# Reading a minibinder interface, one mutant at a time

A tryptophan sits in a strand of the target, offering its broad aromatic face to a binder. The site also includes charged side chains, a helix dotted with glycine and alanine, and loops rich in proline and leucine. The target is a nuclear transport factor 2 family protein from Actinomycetes, and its partner here is a minibinder of 69 residues.

Target sequence: MRSEHESLVRNLLDAIARDVPAEEVAAYWHPEAEQIEYPSVMRPRGHTRGLAEMLDGYQAGSGLLRQQRYDVRNVVDDGAQVAVQLTWTATTALDAGPLPAGSELVAHVAIFYEFRDGRILRQSSYDCYEPVPALA

Starting binder sequence: MGKKEKKLIKKMIKFLEEIVFSDKVFSKKDEVKTIKDGTKLLKKYLKYFTPEQEKRIDLLLIELLVKER

This is the structural model for those sequences.
Amino acid sequence: MRSEHESLVRNLLDAIARDVPAEEVAAYWHPEAEQIEYPSVMRPRGHTRGLAEMLDGYQAGSGLLRQQRYDVRNVVDDGAQVAVQLTWTATTALDAGPLPAGSELVAHVAIFYEFRDGRILRQSSYDCYEPVPALA
Amino acid sequence: MGKKEKKLIKKMIKFLEEIVFSDKVFSKKDEVKTIKDGTKLLKKYLKYFTPEQEKRIDLLLIELLVKER
């Protein structure tokens, strides 16, 4: 049986993958929400963003990556938090150094979600990118 | 001699580092332009990059693709 929180998370990921308008994405989030990304090889210092910056980033990124997919592999729900293991893939939209447009990027991701008033209050992610062949 | 080209490479790498590591969200146009300009500079001046600088700019340009993810 799937909880309401798990359904909210899955619907958010599907909405992002469908490139829906930012206003629709915003509806999943609490106004005081934080999006935290911990350091990874592709973002060495991570970041923390509030809702406004997160939505700005969502809109800005639409020209850089195409065909984003979120393949959910496992979900754990302890009643307070939802944790998701997924594989993210996307196709590059432009040449970037040695990496030609149309290249695939892959990350295996663990994400923890906290909630308030039926909306996401915090997303914390740990991104494990697969090696990019052009960087070898 | 290539002194001007080597200076340009150092300045571009520093500029890319500032953008990649910034908490600021840049517009789609600015991100696209930055990636295109950096890629063009890499291709045009490739022989003036040290191996370390080449690896550095390659990574920075690809990191920009996912910066706003």

At the start, the binder's first helix meets target P44 and R45, and the loop after it lies against the target helix around D56. The second and third helices share the target loop from L94 to L99, while the third also reaches target M42 and L135. A short tail ends in binder R69, beside the target's tryptophan, W88.

All structures and outcomes below are computed, and none has been confirmed by experiment. Every substitution is in the binder, and each mutant is built on and compared with the running best, initially the starting design.

## 1. F21W/L61F/R69P

Plainly put, does F21W/L61F/R69P help or harm binding? It harms predicted binding greatly. In the starting binder, F21 rests on target P44 and R45, and L61 on target A96 and G97. Binder R69 lies against target W88, forms a salt bridge with D127 and hydrogen-bonds to Y129.

The mutant cannot be placed reliably. Proline lacks arginine's reach and charge, but the two enlarged side chains may share the blame. The starting design stays.

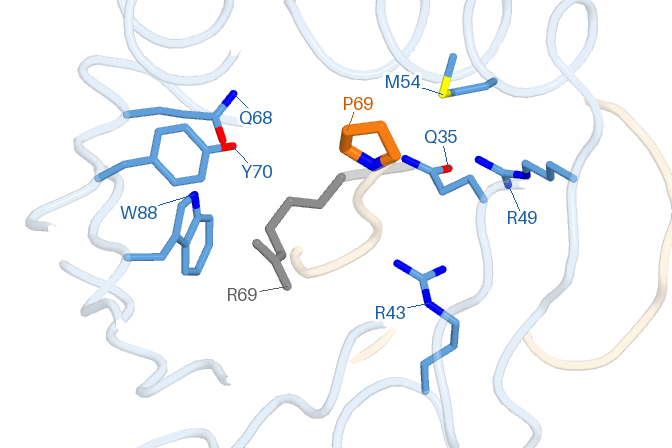
R69P is laid onto the earlier design's pose, with the old side chain gray, the new one orange and target residues, including R43, R49 and W88, blue. The close-ups each come from a single predicted structure, whose polar contacts are dashed; the text goes by what most predictions agree on, which may be fewer bonds.

## 2. D58M

Does D58M help or hurt? It hurts badly in the prediction. Binder D58, in the third helix, touches target P98, and with methionine there the complex has no dependable arrangement. A long side chain may be hard to fit beside the proline ring. The substitution is dropped.

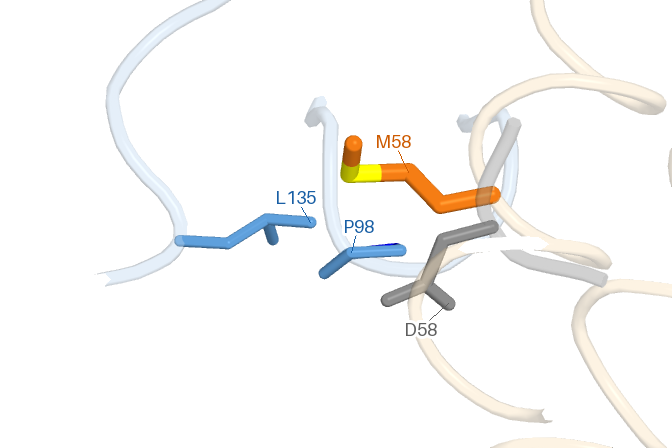
D58M is shown with target P98 and L135.

## 3. I62F

With I62F, is binding tightened or loosened? Much loosened, by the look of the model. Binder I62, in the third helix, nestles among target M42, L99 and L135. Phenylalanine is also hydrophobic, but its rigid ring may be too large for that space. With no trustworthy placement to inspect, this remains an inference. Isoleucine stays.

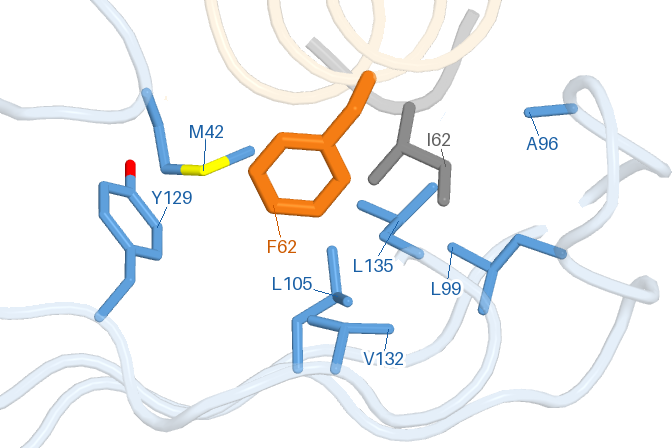
I62F is shown among target residues including M42, L99 and L135.

## 4. D58S

Is D58S a help or a harm to binding? A help, as computed. Serine touches target P98 as aspartate does, while binder E31 loses contact with target L64. These contacts do not explain the gain, though a small, uncharged side chain may sit more comfortably against a nonpolar ring. This mutant becomes the running best.

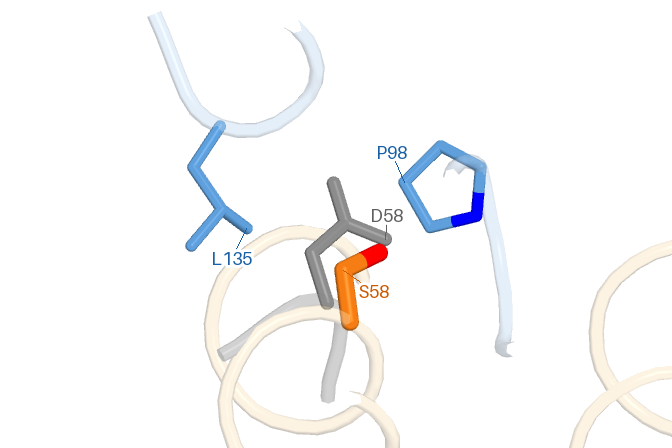
D58S appears beside target P98 and L135.

## 5. E63L

Does E63L help or hurt? Neither, according to the prediction. At this third-helix position, glutamate and leucine both lie against target M42 and P44. Trading the charge for a hydrophobic group seems to offer no net advantage, so the running best is unchanged.

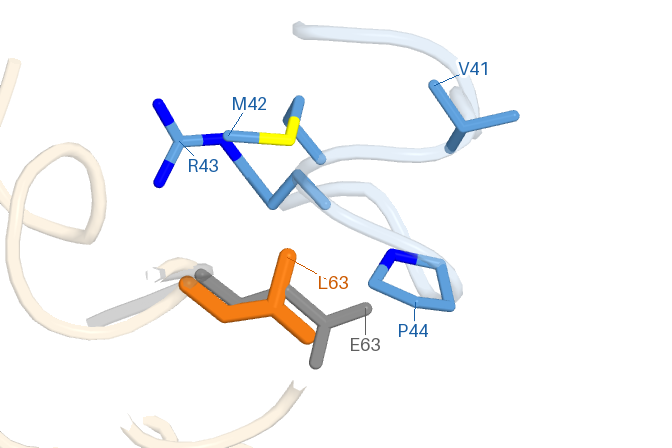
E63L is shown with target V41, M42, R43 and P44.

## 6. F21L

With F21L, is binding tightened or loosened? Seemingly neither, in the model. Leucine preserves the contacts between the binder's first helix and target P44 and R45, suggesting that a sizeable hydrophobic side chain serves here without being aromatic. The running best keeps F21.

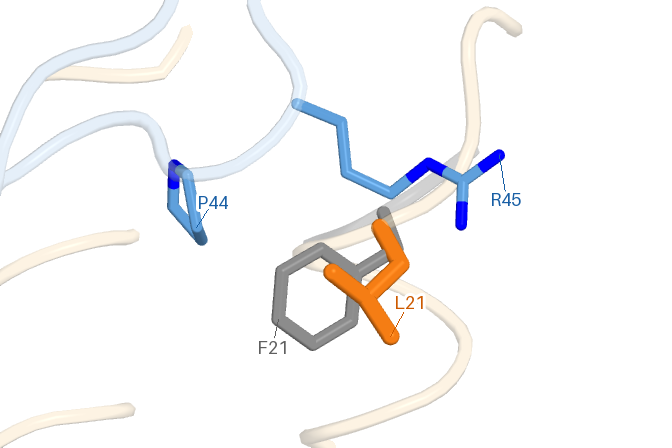
F21L is shown against target P44 and R45.

## 7. K43M/L64D/R69F

Does K43M/L64D/R69F help or harm binding? It does great harm to predicted binding. Binder K43 gives up a salt bridge to target D95, and the methionine only grazes target G97 and P98. Binder position 64 scarcely meets the target before or after.

Binder F69 leaves target W88 and D127 for target I16, V25, W29, M54 and Y58, with its backbone hydrogen-bonded to target Q123, and the binder shifts. The new hydrophobic contacts may not repay the lost salt bridges, although no substitution is tested alone. None is kept.

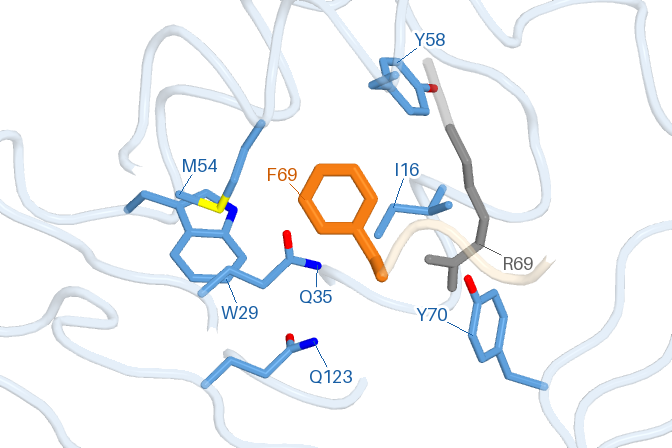
R69F is shown with the old binder laid onto the new pose, among target residues including I16, W29, M54, Y58 and Q123.

## 8. S58I/L61S/R69N

Does S58I/L61S/R69N help or hurt? It is predicted to hurt severely. In the running best, S58 touches target P98, L61 covers target A96, and R69 engages target W88 and D127. The mutant adds bulk at the first position, removes hydrophobic surface at the second and loses charge and length at the third. Any of these could matter, and its placement is too uncertain to say more. The running best stands.

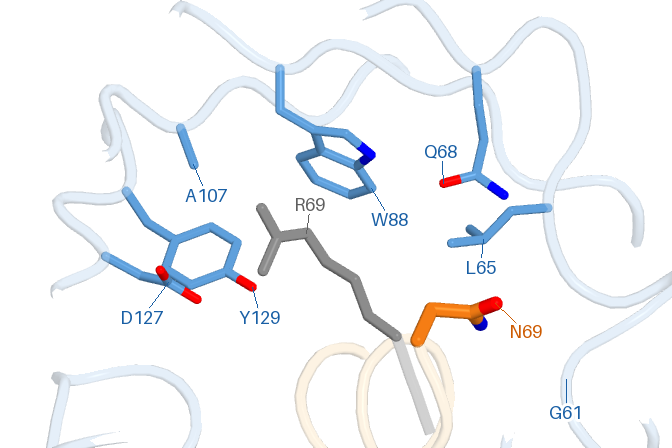
R69N is shown with target residues including W88, D127 and Y129.

## 9. L42E/E63N/R69E

With L42E/E63N/R69E, is binding tightened or loosened? Loosened, going by the prediction. Binder position 42 largely withdraws from target G97, while N63 loses target P44 but hydrogen-bonds to the backbone of target M42. Binder E69 abandons target W88 and D127 for target L65. Repulsion between glutamate and that aspartate is a plausible contributor, though the effects cannot be separated. The mutant is set aside.

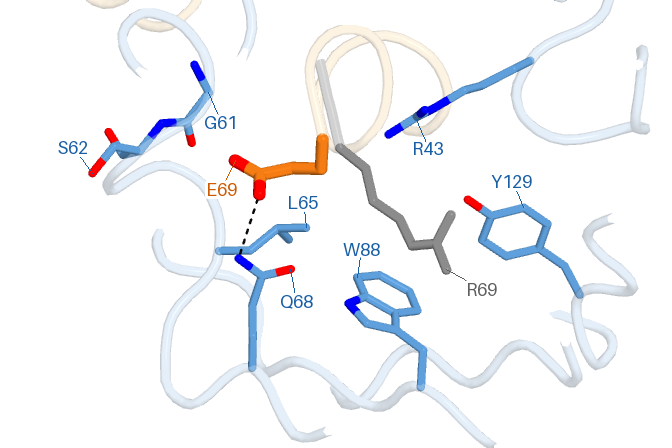
R69E is shown with target residues including R43, L65, W88 and Y129.

## 10. F21V/S58I/L65V

In plain terms, does F21V/S58I/L65V help or harm binding? It harms modelled binding considerably. Binder V21 keeps target R45 but loses P44, and binder I58 reaches target L135 as well as P98. Binder L65 spans target T92, L94 and A96, whereas valine meets only the target's own L65. The shorter valines probably cover the loops less well, and bulk at binder position 58 may add to the cost. Nothing carries forward.

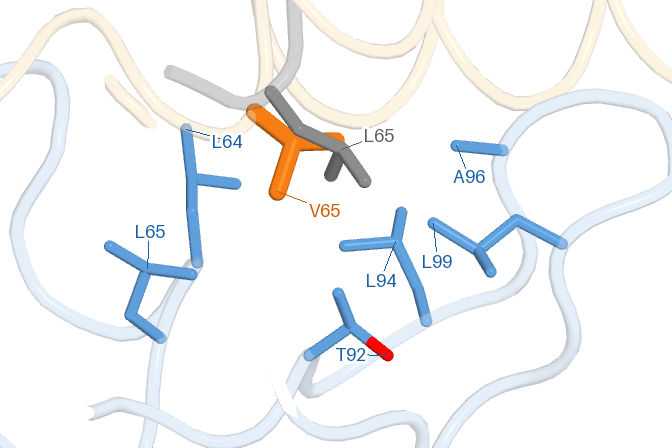
Binder L65V is shown with target residues including L65, T92, L94 and A96.

## 11. S27I

Does S27I help or hurt? It hurts a great deal, as computed. Binder S27, in the loop before the second helix, only brushes target A60, yet the mutant has no convincing placement. The contacts do not explain this. Perhaps a branched, nonpolar side chain disturbs the turn into the helix. Serine stays.

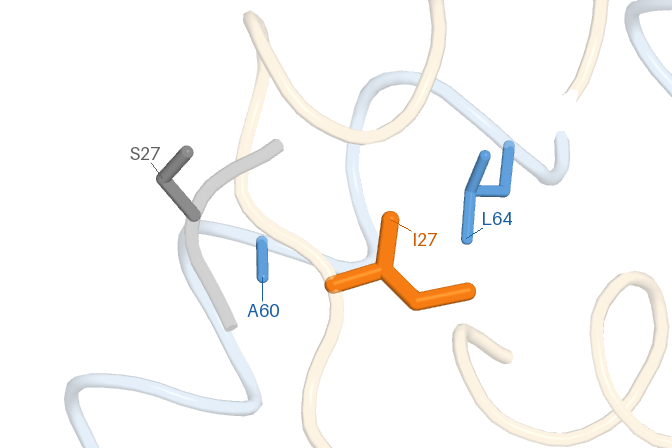
S27I is laid onto the earlier design's pose, near target A60 and L64.

## 12. V25L

With V25L, is binding tightened or loosened? Loosened, by the look of the prediction. From its loop, binder V25 contacts target R49, E53, D56 and G57, while leucine keeps only E53 and D56. The compact valine may fit this helix surface better, and the running best retains it.

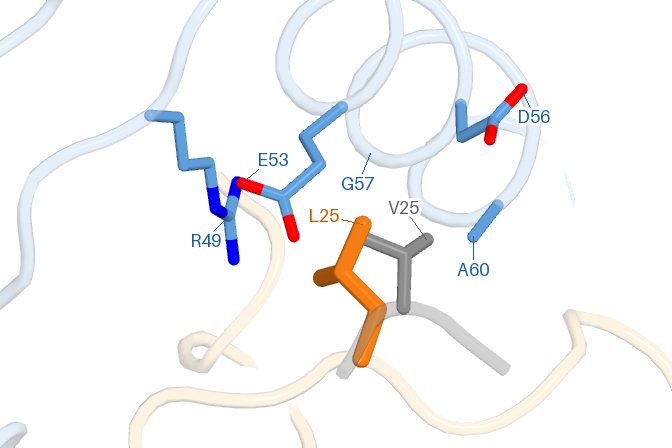
V25L is shown with target R49, E53, D56, G57 and A60.

## 13. V25L/E63Q/E68N

Does V25L/E63Q/E68N help or harm binding? It helps predicted binding. Binder L25 touches target D56 and G57, losing R49 and E53. Binder Q63 stays against target M42, leaves P44 and gains a hydrogen bond to the backbone of target V41. In the tail, N68 replaces a salt bridge to target R49 with a hydrogen bond and remains beside target G57.

Since V25L alone hurts, the gain probably comes from one or both of the neutral amides, which can donate hydrogen bonds as well as accept them. All three substitutions enter the running best.

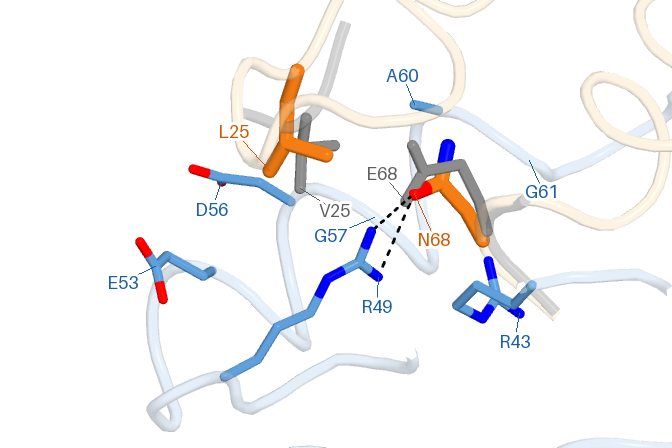
E68N and V25L are shown with target residues including R49, D56 and G57.

## 14. L25V/K28D/I35K

Does L25V/K28D/I35K help or hurt? It hurts heavily in the model. Binder position 25 keeps target D56 and G57. In the running best, K28 lies along target A60 and S62, hydrogen-bonding to the latter's backbone, and I35 covers target L94 and A96. Neither replacement holds a lasting contact, and binder T39 loses its packing against target G97.

Aspartate cannot donate lysine's hydrogen bond, and lysine is a poor match for a nonpolar patch, so the second helix is the likely source of the loss. The running best is unchanged.

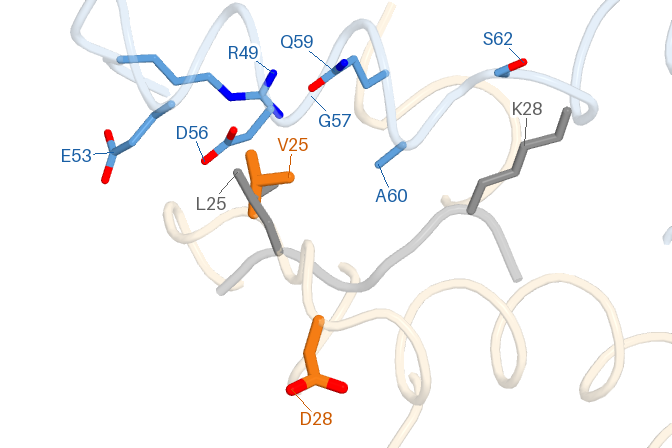
L25V and K28D are shown with target residues including D56, G57, A60 and S62.

## 15. L25V

With L25V alone, is binding tightened or loosened? Tightened, the model suggests. Both side chains touch target D56 and G57. Elsewhere, binder V66 gains contact with target L65 and loses its backbone hydrogen bond to target R43.

The contacts offer no clear reason, but the preference for valine agrees with mutant 12 and points to K28D, I35K or both as the trouble in mutant 14. Valine returns to the running best, alongside S58, Q63 and N68.

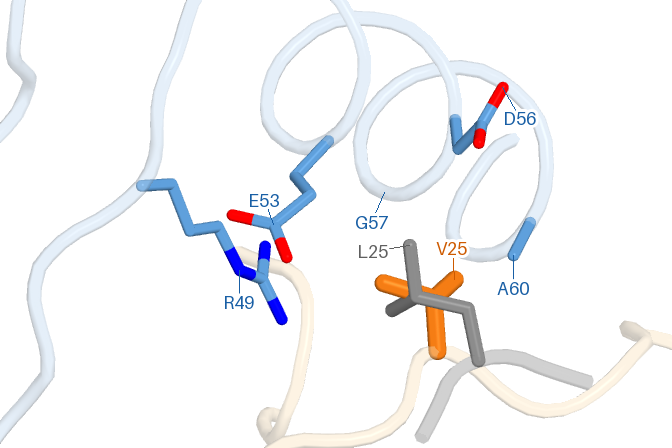
L25V is shown with target R49, E53, D56, G57 and A60.

## 16. K28H/L61T/L65I

Is K28H/L61T/L65I a help or a harm to binding? A harm, as predicted. Binder H28 trades the hydrogen bond to target S62 for one to target R49, while T61 still touches target A96. Binder I65 leaves target L64, T92, L94 and A96 for target L65. The whole binder shifts, taking its V25 away from target D56 and G57.

Lysine's reach and leucine's shape may both help seat the binder, but neither is isolated here. These substitutions are dropped.

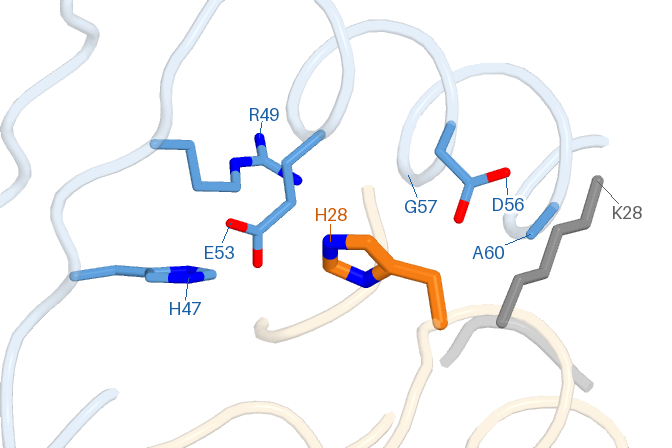
K28H is shown with the old binder laid onto the new pose, near target residues including R49, D56 and G57.

## 17. E31V/T39A/L59W

Does E31V/T39A/L59W help or hurt? It is expected to hurt. Binder V31 makes fuller contact with target L64, and W59 extends beyond target L135 to V41 and M42. However, A39 lacks the hydroxyl with which threonine can hydrogen-bond to the backbone of target G97. Binder L42 also leaves that glycine, and binder K43 loses its salt bridge to target D95. The weakened contact with this loop may outweigh the gains elsewhere. The running best stands.

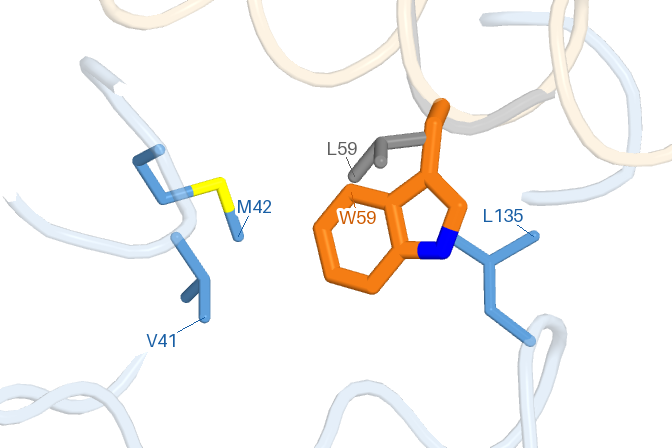
L59W is shown with target V41, M42 and L135.

## The best design and what the target favors

The overall best is mutant 15, which differs from the start by D58S/E63Q/E68N. It ranks far above the start in predicted binding, and its interface is modelled with confidence.

Final binder sequence: MGKKEKKLIKKMIKFLEEIVFSDKVFSKKDEVKTIKDGTKLLKKYLKYFTPEQEKRISLLLIQLLVKNR

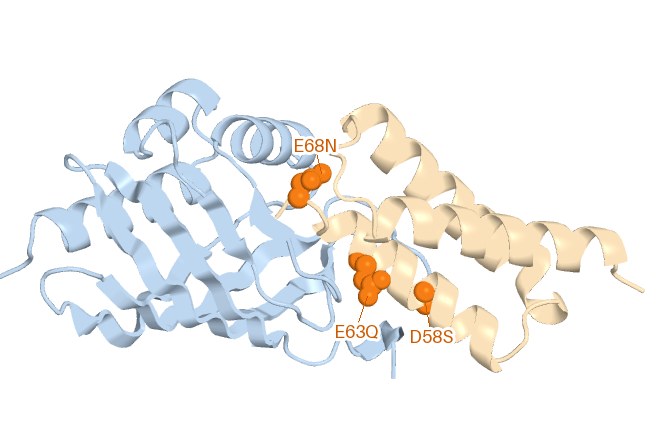
The final complex is shown with the target pale blue, the binder pale orange and the side chains that differ from the start as orange spheres.

The predictions favor aliphatic side chains of the right shape against the target's nonpolar patches: binder I35 on target L94 and A96, binder I62 among target M42, L99 and L135, and binder L65 across target L64, T92, L94 and A96. Binder position 21 accepts phenylalanine or leucine. Small residues are preferred at several other binder positions, with valine at 25 and serine at 27 and 58.

Around these, the favored design hydrogen-bonds to the target's backbone, from binder K28 to S62, binder T39 to G97 and binder Q63 to V41. Binder N68 hydrogen-bonds to target R49, binder K43 pairs with target D95, and binder R69 lies against target W88 while engaging D127 and Y129. Q63 and N68 earn their credit as a pair, and the case for binder K28, I35, T39, K43, L65 and R69 rests on combined substitutions.

The predictions argue against extra bulk at binder positions 25, 27, 58 and 62 and, more tentatively, against replacing the terminal arginine or giving up polar contacts for more hydrophobic surface.